# Pairing a minibinder with an alpha/beta hydrolase

The target is an alpha/beta fold hydrolase from Bacteroidales: MLKSVPFHSSSVHFDDLGSGKVIVLLHGYLETMEIWSGFAPELAKTYRVITIDIPGHGKSGKVADTHDMDLMADAVNTVLTFLRIEKCFLVGHSMGGYVSLAFMSKYRYKLLGICLFHATPFADSEEKKANRDREIALIKEGKKDILFNTNIPKGFATDNLEKLSDKVSKAREIAGHNPEDGIIALLEGMKARPDRQNLLKETGLPVLFIIGKKDNYIPFDLIYAVAQRTVTGEILSLENSGHMGFKEEPEMCLNTLNSFVYHL

The starting design is a 75-residue minibinder: MLIKLSPEIIEDLIRLARRLGRRPPERSRAFVFYDADTGRIYGIYLKFLSRDGGLSHDDVMEAARSAFRRRRAAR

Co-folded model of the target and the binder:
Amino acid sequence: MLKSVPFHSSSVHFDDLGSGKVIVLLHGYLETMEIWSGFAPELAKTYRVITIDIPGHGKSGKVADTHDMDLMADAVNTVLTFLRIEKCFLVGHSMGGYVSLAFMSKYRYKLLGICLFHATPFADSEEKKANRDREIALIKEGKKDILFNTNIPKGFATDNLEKLSDKVSKAREIAGHNPEDGIIALLEGMKARPDRQNLLKETGLPVLFIIGKKDNYIPFDLIYAVAQRTVTGEILSLENSGHMGFKEEPEMCLNTLNSFVYHL
Amino acid sequence: MLIKLSPEIIEDLIRLARRLGRRPPERSRAFVFYDADTGRIYGIYLKFLSRDGGLSHDDVMEAARSAFRRRRAAR
Repeated sequence: MLKSVPFHSSSVHFDDLGSGKVIVLLHGYLETMEIWSGFAPELAKTYRVITIDIPGHGKSGKVADTHDMDLMADAVNTVLTFLRIEKCFLVGHSMGGYVSLAFMSKYRYKLLGICLFHATPFADSEEKKANRDREIALIKEGKKDILFNTNIPKGFATDNLEKLSDKVSKAREIAGHNPEDGIIALLEGMKARPDRQNLLKETGLPVLFIIGKKDNYIPFDLIYAVAQRTVTGEILSLENSGHMGFKEEPEMCLNTLNSFVYHL
Repeated sequence: MLIKLSPEIIEDLIRLARRLGRRPPERSRAFVFYDADTGRIYGIYLKFLSRDGGLSHDDVMEAARSAFRRRRAAR
């Protein structure tokens, strides 16, 4: 049953499945908690799984002109406080990884560890910021379908596009469930985020990196090196996945997450 | 997911790391997901023992493929 909690001028929507140690799943840019369909129920066979619509996405409303990563972490904390959850393992897909790092900076005492699921600790380069400005402009010009048609297939390994066409189509549909003002607020927030490499390097908390060899957004060698430099870091390399490993190679991701969290 | 890598394959990775002057993987935190019939590798899980200079992904892939070929030959 989808639930909600008040947060600033709006609410944060979430789902709560299963029992045991708590795993929180945070979706990425242009996603909603719906992206975890099929994946969250499998984890919920062993763990208590919380999925959240991050403010400005899905059913969770916009709360500021800029949804910076600290503010998004506060939304996650509001859900945890409402549910009386004292400790969780936080899984962040892409942008959800940025939120996870902000959460680790601000609420470390609530974490068993984190998973950076196709996510980096870097701040945006000038090129990346310029690209986010172009995406904002497309949305303001009424051209969000161009944005979705470009970004959504790019999230999958190119050679998975045909055989996973149903999953690509569903991800495209999910992108359309996001209000335009919420997408813009988050794009501004991502542009503004600080570099978190030093936080991550010596965190002391368990960190799992899930990395796609065929990721069209994140250069594999770059994030592989980050993971090696993370003192508590453990790496799952997916040879046939892009940016959507939980859709492209879900069994390896589930197996690894189940095992990683079990030992925490 | 097909099978996990045996301990003898992980010892090959440790020896390679030492030969290259690189950080070895942790024995209890290393395995390969692969098709037992074809040897195709789907994924690699690793934790390295030091903070700098671990094995490259290419070196790990090649060592894993070599170990799989040896296991098939031994059967």

The site centres on a target strand running from Gly233 to Leu238. Helices alongside it supply Phe220, Tyr224 and Gln228, as well as Glu251, Met252 and Thr256. The binder lays its third strand against the target's, pairing backbones through Tyr42, Ile44 and Leu46, while His57 and Met61 reach in from its second helix. Throughout, residues numbered above 200 are the target's, and the rest are the binder's.

All structures and binding outcomes here come from computation, and none has been measured. Each round makes substitutions in the current lead, and they carry forward only if the variant beats it.

## The paired strand

Q: Binder Gly43 only grazes target Ser237, Glu239 and Met252, while Ile44 pairs its backbone with Ser237. If we introduce Gly43→Ser + Ile44→Met, should we expect the binder to improve?

A: No, expect a steep decline. The model finds no convincing placement for the binder, so there are no new contacts to read. Position 43 may have little room for a side chain, and methionine lacks the beta branching that suits isoleucine to a strand. Either could be responsible.

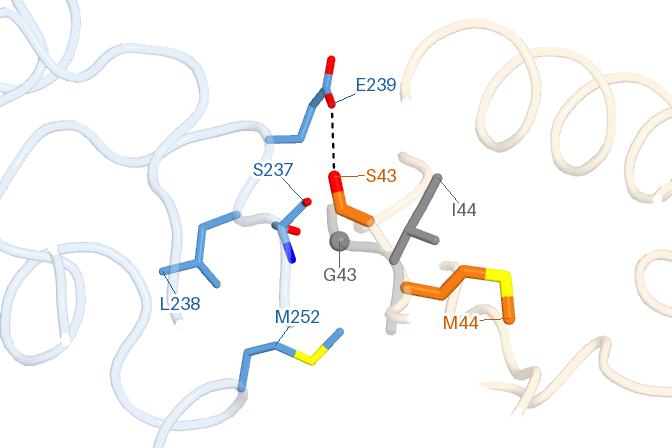
Gly43→Ser + Ile44→Met near target Ser237, Leu238, Glu239 and Met252, with old side chains gray, new ones orange and target residues blue. Throughout, dashed lines are the polar contacts of just the one model drawn; a bond that most other predictions lack is treated as absent in the text.

Q: Met1 brushes target Glu251, and Ile44 holds the backbone link to Ser237. What does Met1→Gln + Ile44→Lys do to affinity?

A: It lowers predicted affinity sharply, and the complex cannot be modelled reliably. Since Met1 makes so little contact, the likelier culprit is the flexible, charged lysine in the middle of the paired strand.

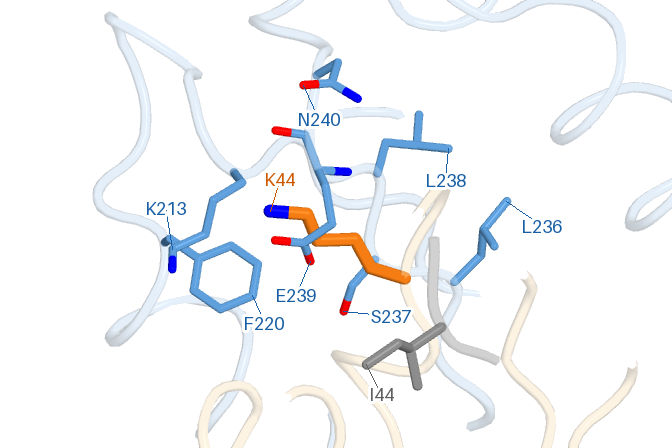
Ile44→Lys, laid onto the earlier design's pose, near target Phe220, Leu236, Ser237 and Leu238.

Q: Arg27 sits in a loop with no lasting hold on the target. Tyr42 pairs its backbone with target Glu239 and rests against Met252. How would you rate Arg27→Asn + Tyr42→Leu for binding?

A: Most likely beneficial, and by a large predicted margin, so this becomes the current lead. Leu42 keeps both of tyrosine's interactions, and Asn27 stays clear of the target. Elsewhere, Ile3 settles against Glu251, Ile44 gains a further hydrogen bond to Ser237, and Arg51 forms a salt bridge with Glu202. A smaller hydrophobe beside Met252 may let the strand seat better, though the two substitutions share the credit.

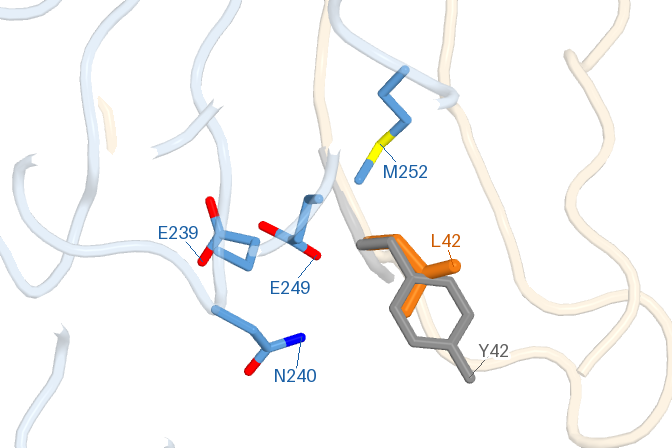
Tyr42→Leu beside target Glu239, Asn240, Glu249 and Met252.

Q: Tyr45 hydrogen-bonds to target Glu234 and lies against it and Thr256. Leu55 makes backbone hydrogen bonds to Tyr224 and Gln228. Does Tyr45→Trp + Leu55→Glu represent an improvement?

A: No, it is a predicted regression. Trp45 still bonds to Glu234 and now touches Thr256, Ser259 and Phe260, while Glu55 retains the backbone bonds. Leu2 and Lys4 pick up contacts, but Ile3 leaves Glu251, Leu46 leaves Tyr224, and the Arg51 bridge breaks. The larger ring may nudge the binder out of position.

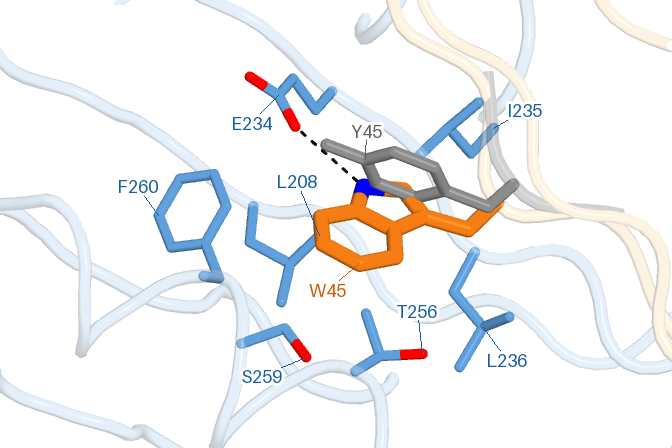
Tyr45→Trp among target Glu234, Leu236, Thr256, Ser259 and Phe260.

Q: Leu42 pairs with target Glu239 and touches Met252, while Leu46 pairs with Ile235 and touches Tyr224. True or false: relative to the current lead, Leu42→Gln + Leu46→Ile would favor binding.

A: False; it is predicted to disfavor binding strongly. Gln42 keeps the old contacts and even adds a hydrogen bond to Asn240. Ile46 keeps its backbone pairing but no longer reaches Tyr224, and the Ile3 and Arg51 contacts go too. Plausibly, the new polar bond cannot repay poorer hydrophobic packing at the two ends of the strand.

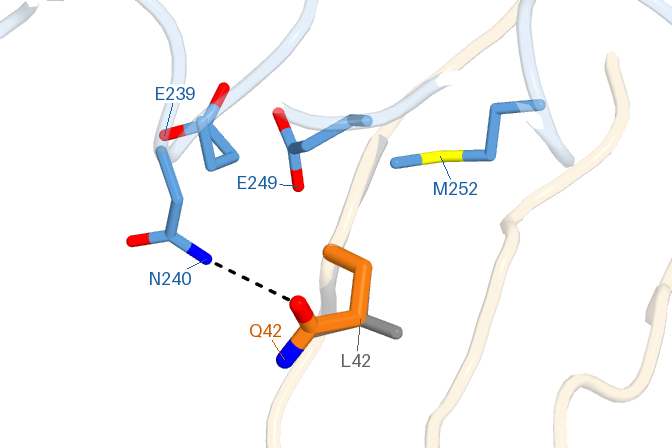
Leu42→Gln next to target Glu239, Asn240 and Met252.

Q: Leu46 lies against target Tyr224 and pairs with Ile235, and Leu55's backbone bonds to Tyr224 and Gln228. If we introduce Leu46→Glu + Leu55→Ala, should we expect an improvement?

A: No, expect a decline. Glu46 keeps the pairing, hydrogen-bonds to Tyr224 and presses against both it and Ile235, but Ala55 merely skims Gln228. His57 trades its bond to Glu239 for one to Lys213, and Ile44's extra bond and the Arg51 bridge disappear. Putting a charge in a greasy spot may be costly, as may loosening the loop.

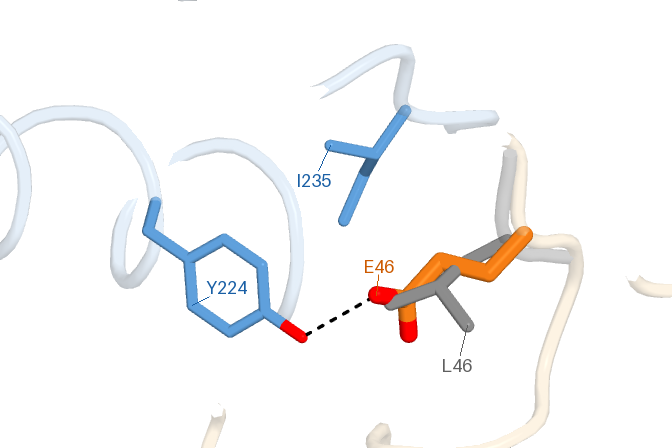
Leu46→Glu against target Tyr224 and Ile235.

## The N-terminal strand and the sheet

Q: Ile3, in the binder's first strand, leans on target Glu251, and Gly43 sits lightly by Ser237, Glu239 and Met252. What does Ile3→Leu + Gly43→Trp do to affinity?

A: It lowers it greatly in the prediction, leaving no trustworthy binding geometry. Crowding is the natural suspect, with the largest side chain placed where the sheet had none. That would also fit the earlier serine result, although neither substitution at 43 is tested alone.

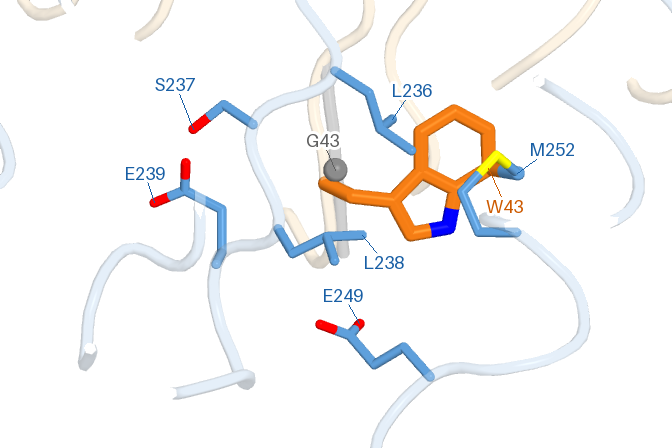
Gly43→Trp amid target Leu236, Ser237, Leu238, Glu239 and Met252.

Q: Ile3 contacts target Glu251, and Leu46 touches Tyr224 while pairing with Ile235. How does Ile3→Met + Leu46→Phe rate?

A: Most likely harmful, with a large predicted loss. Phe46 stays paired and sits against Tyr224 and Ile235, but Met3 lets go of the target. Leu2 takes over at Glu251 and Met252, and an Arg29 salt bridge to Glu234 appears as Arg51's is lost. The N-terminal strand seems to shift, though these contacts hardly explain so big a drop.

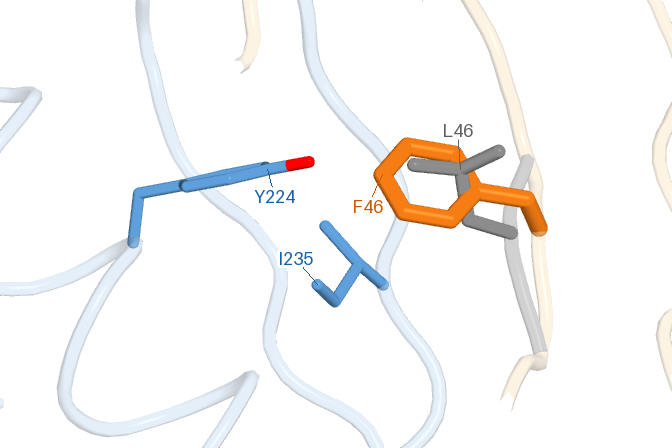
Leu46→Phe beside target Tyr224 and Ile235.

Q: Ile3 rests on target Glu251, and Ile44 is hydrogen-bonded to Ser237 through its backbone. Is Ile3→Val + Ile44→Arg an improvement in binding?

A: No, it is a major predicted regression, with no dependable docked structure. Valine is a mild change, so suspicion falls on arginine. Like methionine and lysine, it is long and unbranched at the beta carbon, and may support this strand poorly.

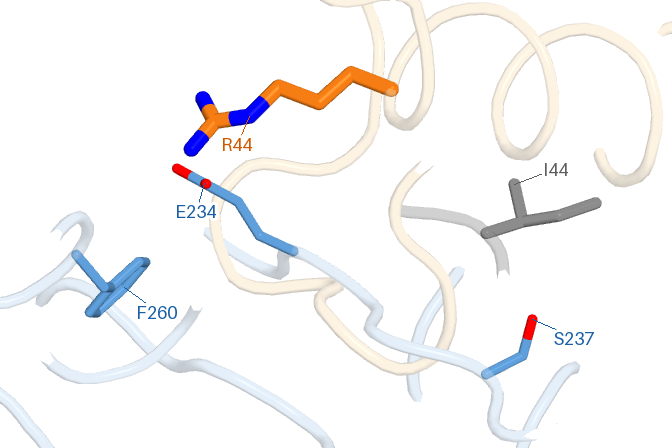
Ile44→Arg, laid onto the earlier design's pose, with target Glu234, Ser237 and Phe260.

Q: Ile3 touches target Glu251, while Ile41, just before the paired strand, only brushes Glu239. True or false: Ile3→His + Ile41→Asn would favor binding over the current lead.

A: False; binding is expected to suffer badly, and the binder's position becomes uncertain. Two hydrophobic side chains turn polar at once. Ile41 does little at the interface, so any cost there might come through the binder's own fold.

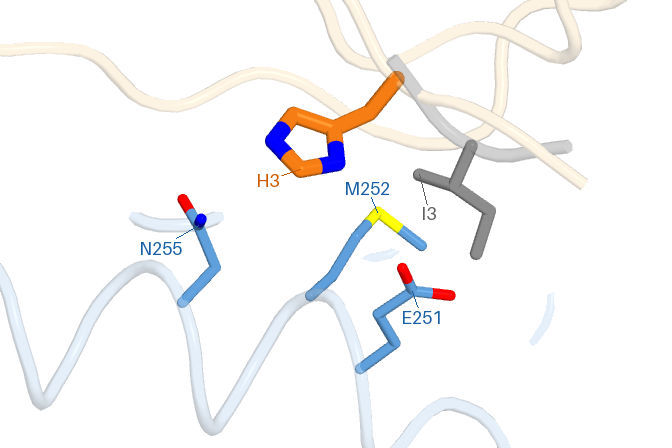
Ile3→His near target Glu251, Met252 and Asn255.

Q: Ile3 lies against target Glu251, and Lys47 against Glu234. If we introduce Ile3→Arg + Lys47→His, should the binder improve?

A: No, expect a decline. His47 stays against Glu234 and hydrogen-bonds to it, but Arg3 forms no lasting contact, despite the acidic Glu251. Leu2 moves onto Glu251 and Met252, Lys4 bonds to Asn255, and the Arg51 bridge is lost. Opposite charges apparently do not guarantee a salt bridge, and the strand may depend more on isoleucine's shape.

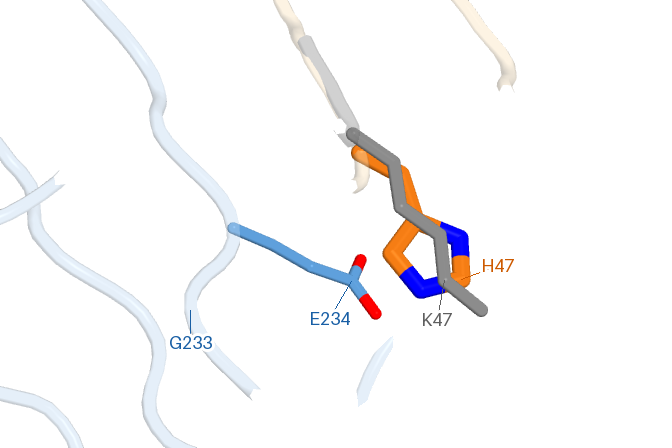
Lys47→His by target Gly233 and Glu234.

## The helix, the loops and the strands they flank

Q: Ile44 pairs with target Ser237. His57, on the binder's second helix, nestles against Lys213, Phe220 and Tyr224 and hydrogen-bonds to Glu239. What does Ile44→Pro + His57→Val do to affinity?

A: It lowers predicted affinity drastically, and no credible complex emerges. Proline has no backbone NH to donate in strand pairing, while valine has neither histidine's ring nor its polar nitrogens. Either change could be enough.

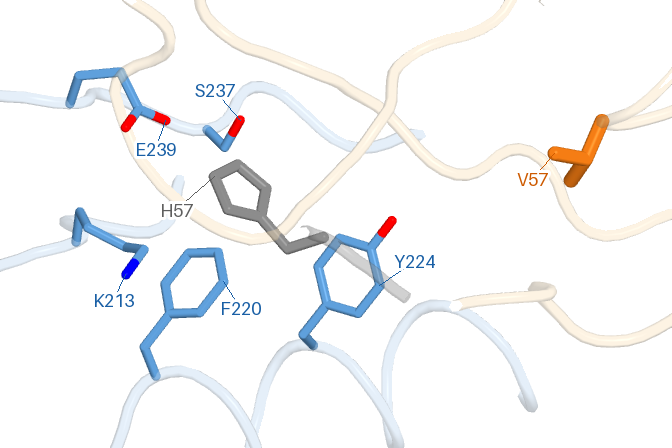
His57→Val, laid onto the earlier design's pose, near target Lys213, Phe220, Tyr224 and Glu239.

Q: Leu49 skims target Val231, Thr232 and Gly233, and Leu55's backbone bonds to Tyr224 and Gln228. How would you rate Leu49→Phe + Leu55→Tyr?

A: Harmful, most likely, as predicted binding falls. Phe49 remains only loosely near Val231 and Gly233, and Tyr55 keeps the backbone bonds. Ile44's extra bond and the Arg51 bridge vanish. The rings seem to add bulk without finding new packing, but the local contacts offer no clear cause.

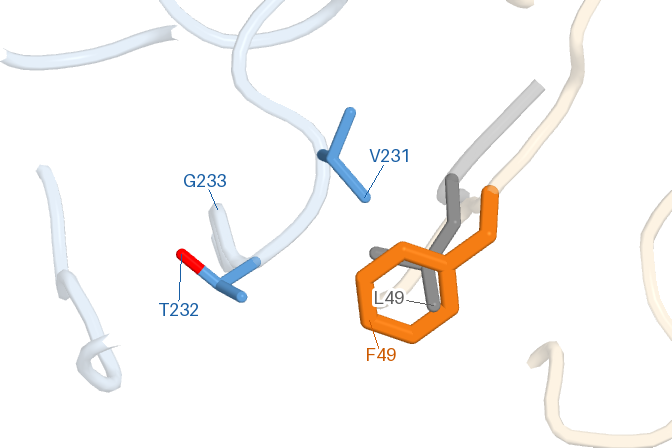
Leu49→Phe alongside target Val231, Thr232 and Gly233.

Q: Ile3 contacts target Glu251, whereas Asn27 has no regular partner on the target. Does Ile3→Ala + Asn27→Arg improve binding?

A: No, the model predicts a severe regression. Neither new residue holds the target. Leu2 and Lys4 step in again, while Ile44's extra bond, Leu46's contact with Tyr224 and the Arg51 bridge all go. Truncating Ile3 may unsettle the sheet, but this variant also restores the original Arg27, so the blame cannot be divided.

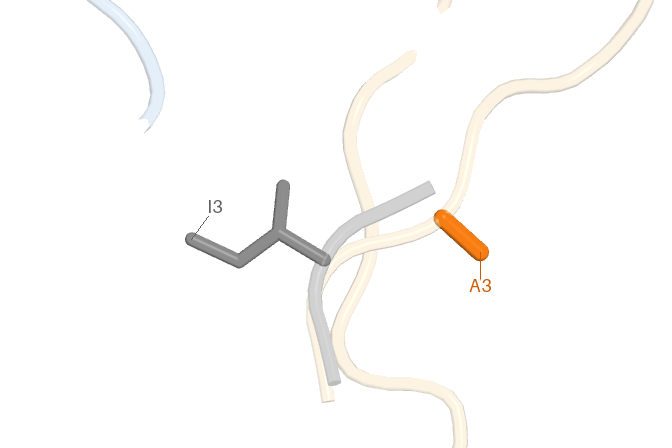
Ile3→Ala, with the old binder laid onto the new pose and no target residue close enough to draw.

Q: Tyr45 bonds to target Glu234 and touches Thr256, and Leu46 pairs with Ile235 beside Tyr224. True or false: Tyr45→Phe + Leu46→Arg would favor binding.

A: False; it is predicted to disfavor binding heavily, and the model cannot place the binder with any assurance. Phenylalanine lacks the hydroxyl that can bond to Glu234, and arginine brings bulk and charge to a hydrophobic patch. Both sides of the strand probably suffer.

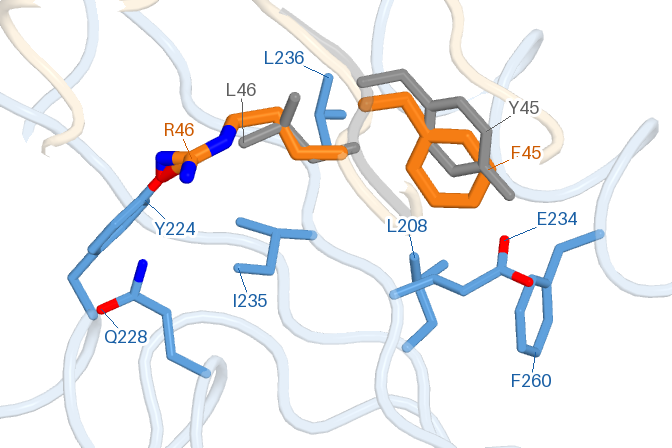
Tyr45→Phe + Leu46→Arg among target Tyr224, Gln228, Glu234, Ile235 and Leu236.

Q: Asp37 and Gly53 both lie in binder loops, and neither keeps in contact with the target. If we introduce Asp37→Arg + Gly53→Asn, should we expect an improvement?

A: Yes, an improvement is expected, and this variant becomes the current lead. Arg37 stays off the target, and Asn53 just reaches Gln228. Leu46 gains packing against Ile235, while the Arg51 bridge and Leu55's bond to Tyr224 are lost. The contacts do not really explain the gain. A subtly reshaped loop or a more positive binder near this glutamate-rich site might contribute.

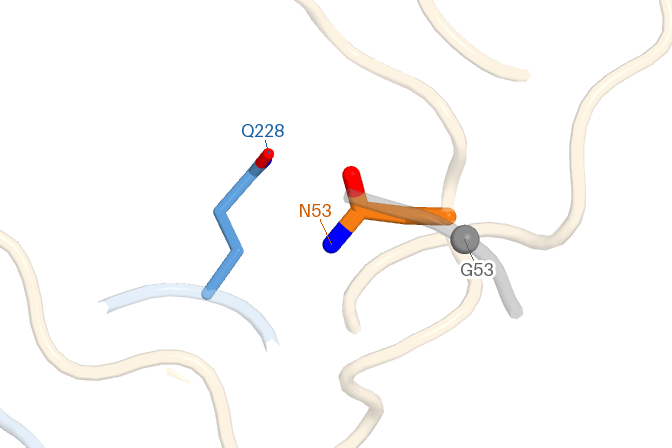
Gly53→Asn near target Gln228.

Q: Ile3 sits against target Glu251, and the loop residue Ser28 has no consistent target contact. What does Ile3→Ala + Ser28→Val do to affinity?

A: It lowers the predicted affinity a great deal. Neither Ala3 nor Val28 engages the target. Leu49 moves against Gln228 and Ile235, but Ile44 loses its extra bond and Arg51 leaves Val231. A second large loss with Ala3, this time with a different partner, strengthens the suspicion that Ile3 helps position the sheet.

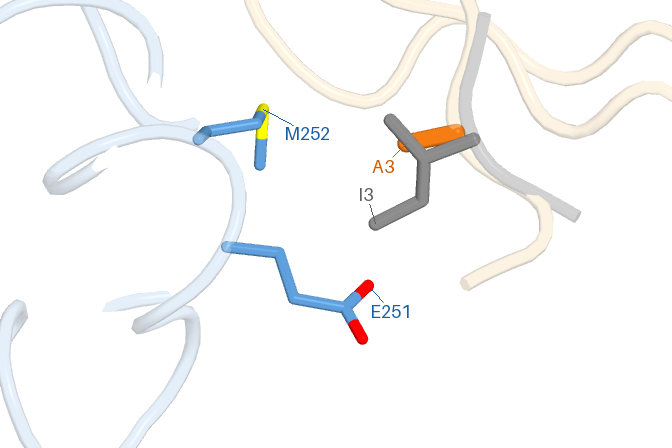
Ile3→Ala near target Glu251 and Met252.

## The whole interface

The best design carries Arg27→Asn + Asp37→Arg + Tyr42→Leu + Gly53→Asn. Its interface is modelled with confidence, and it is predicted to bind far better than the starting design.

Its sequence is: MLIKLSPEIIEDLIRLARRLGRRPPENSRAFVFYDARTGRILGIYLKFLSRDNGLSHDDVMEAARSAFRRRRAAR

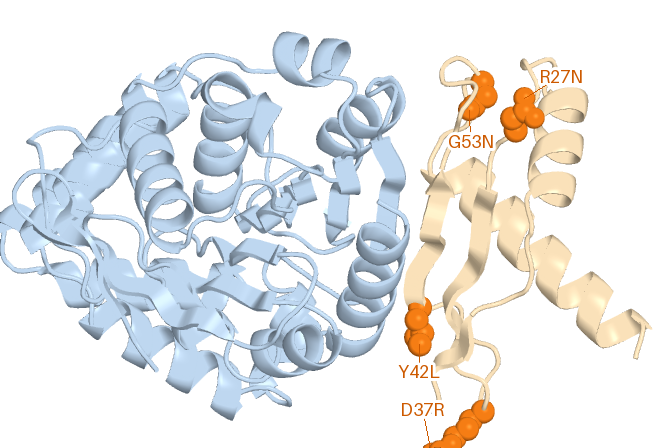
The final complex, with the target pale blue, the binder pale orange and the side chains that differ from the start as orange spheres.

Above all, the predictions favor an intact paired strand, with binder positions 42, 44 and 46 bonding to the backbones of target Glu239, Ser237 and Ile235. They prefer leucine at 42 against Met252, glycine at 43, beta-branched isoleucine at 44, and leucine at 46 against Tyr224 and Ile235. Tyr45 and Lys47 offer Glu234 a hydrogen bond and a salt bridge.

Around that strand, the favored design keeps Ile3 against Glu251 and the aromatic Phe33 over Leu236, Met252 and Asn255. His57 supplies a polar ring between Phe220, Tyr224 and Glu239, with Met61 also against Glu239, and Leu55's backbone holds Gln228. The Arg51 bridge to Glu202 appears dispensable.

Because substitutions come in pairs, these single-position preferences are inferences. With that caveat, the predictions argue against a side chain at 43, proline or long flexible residues at 44, charge or extra bulk at 46, and replacing Ile3. They give no reward for larger rings at 45, 49 or 55, or for an added hydrogen bond that comes at the expense of packing.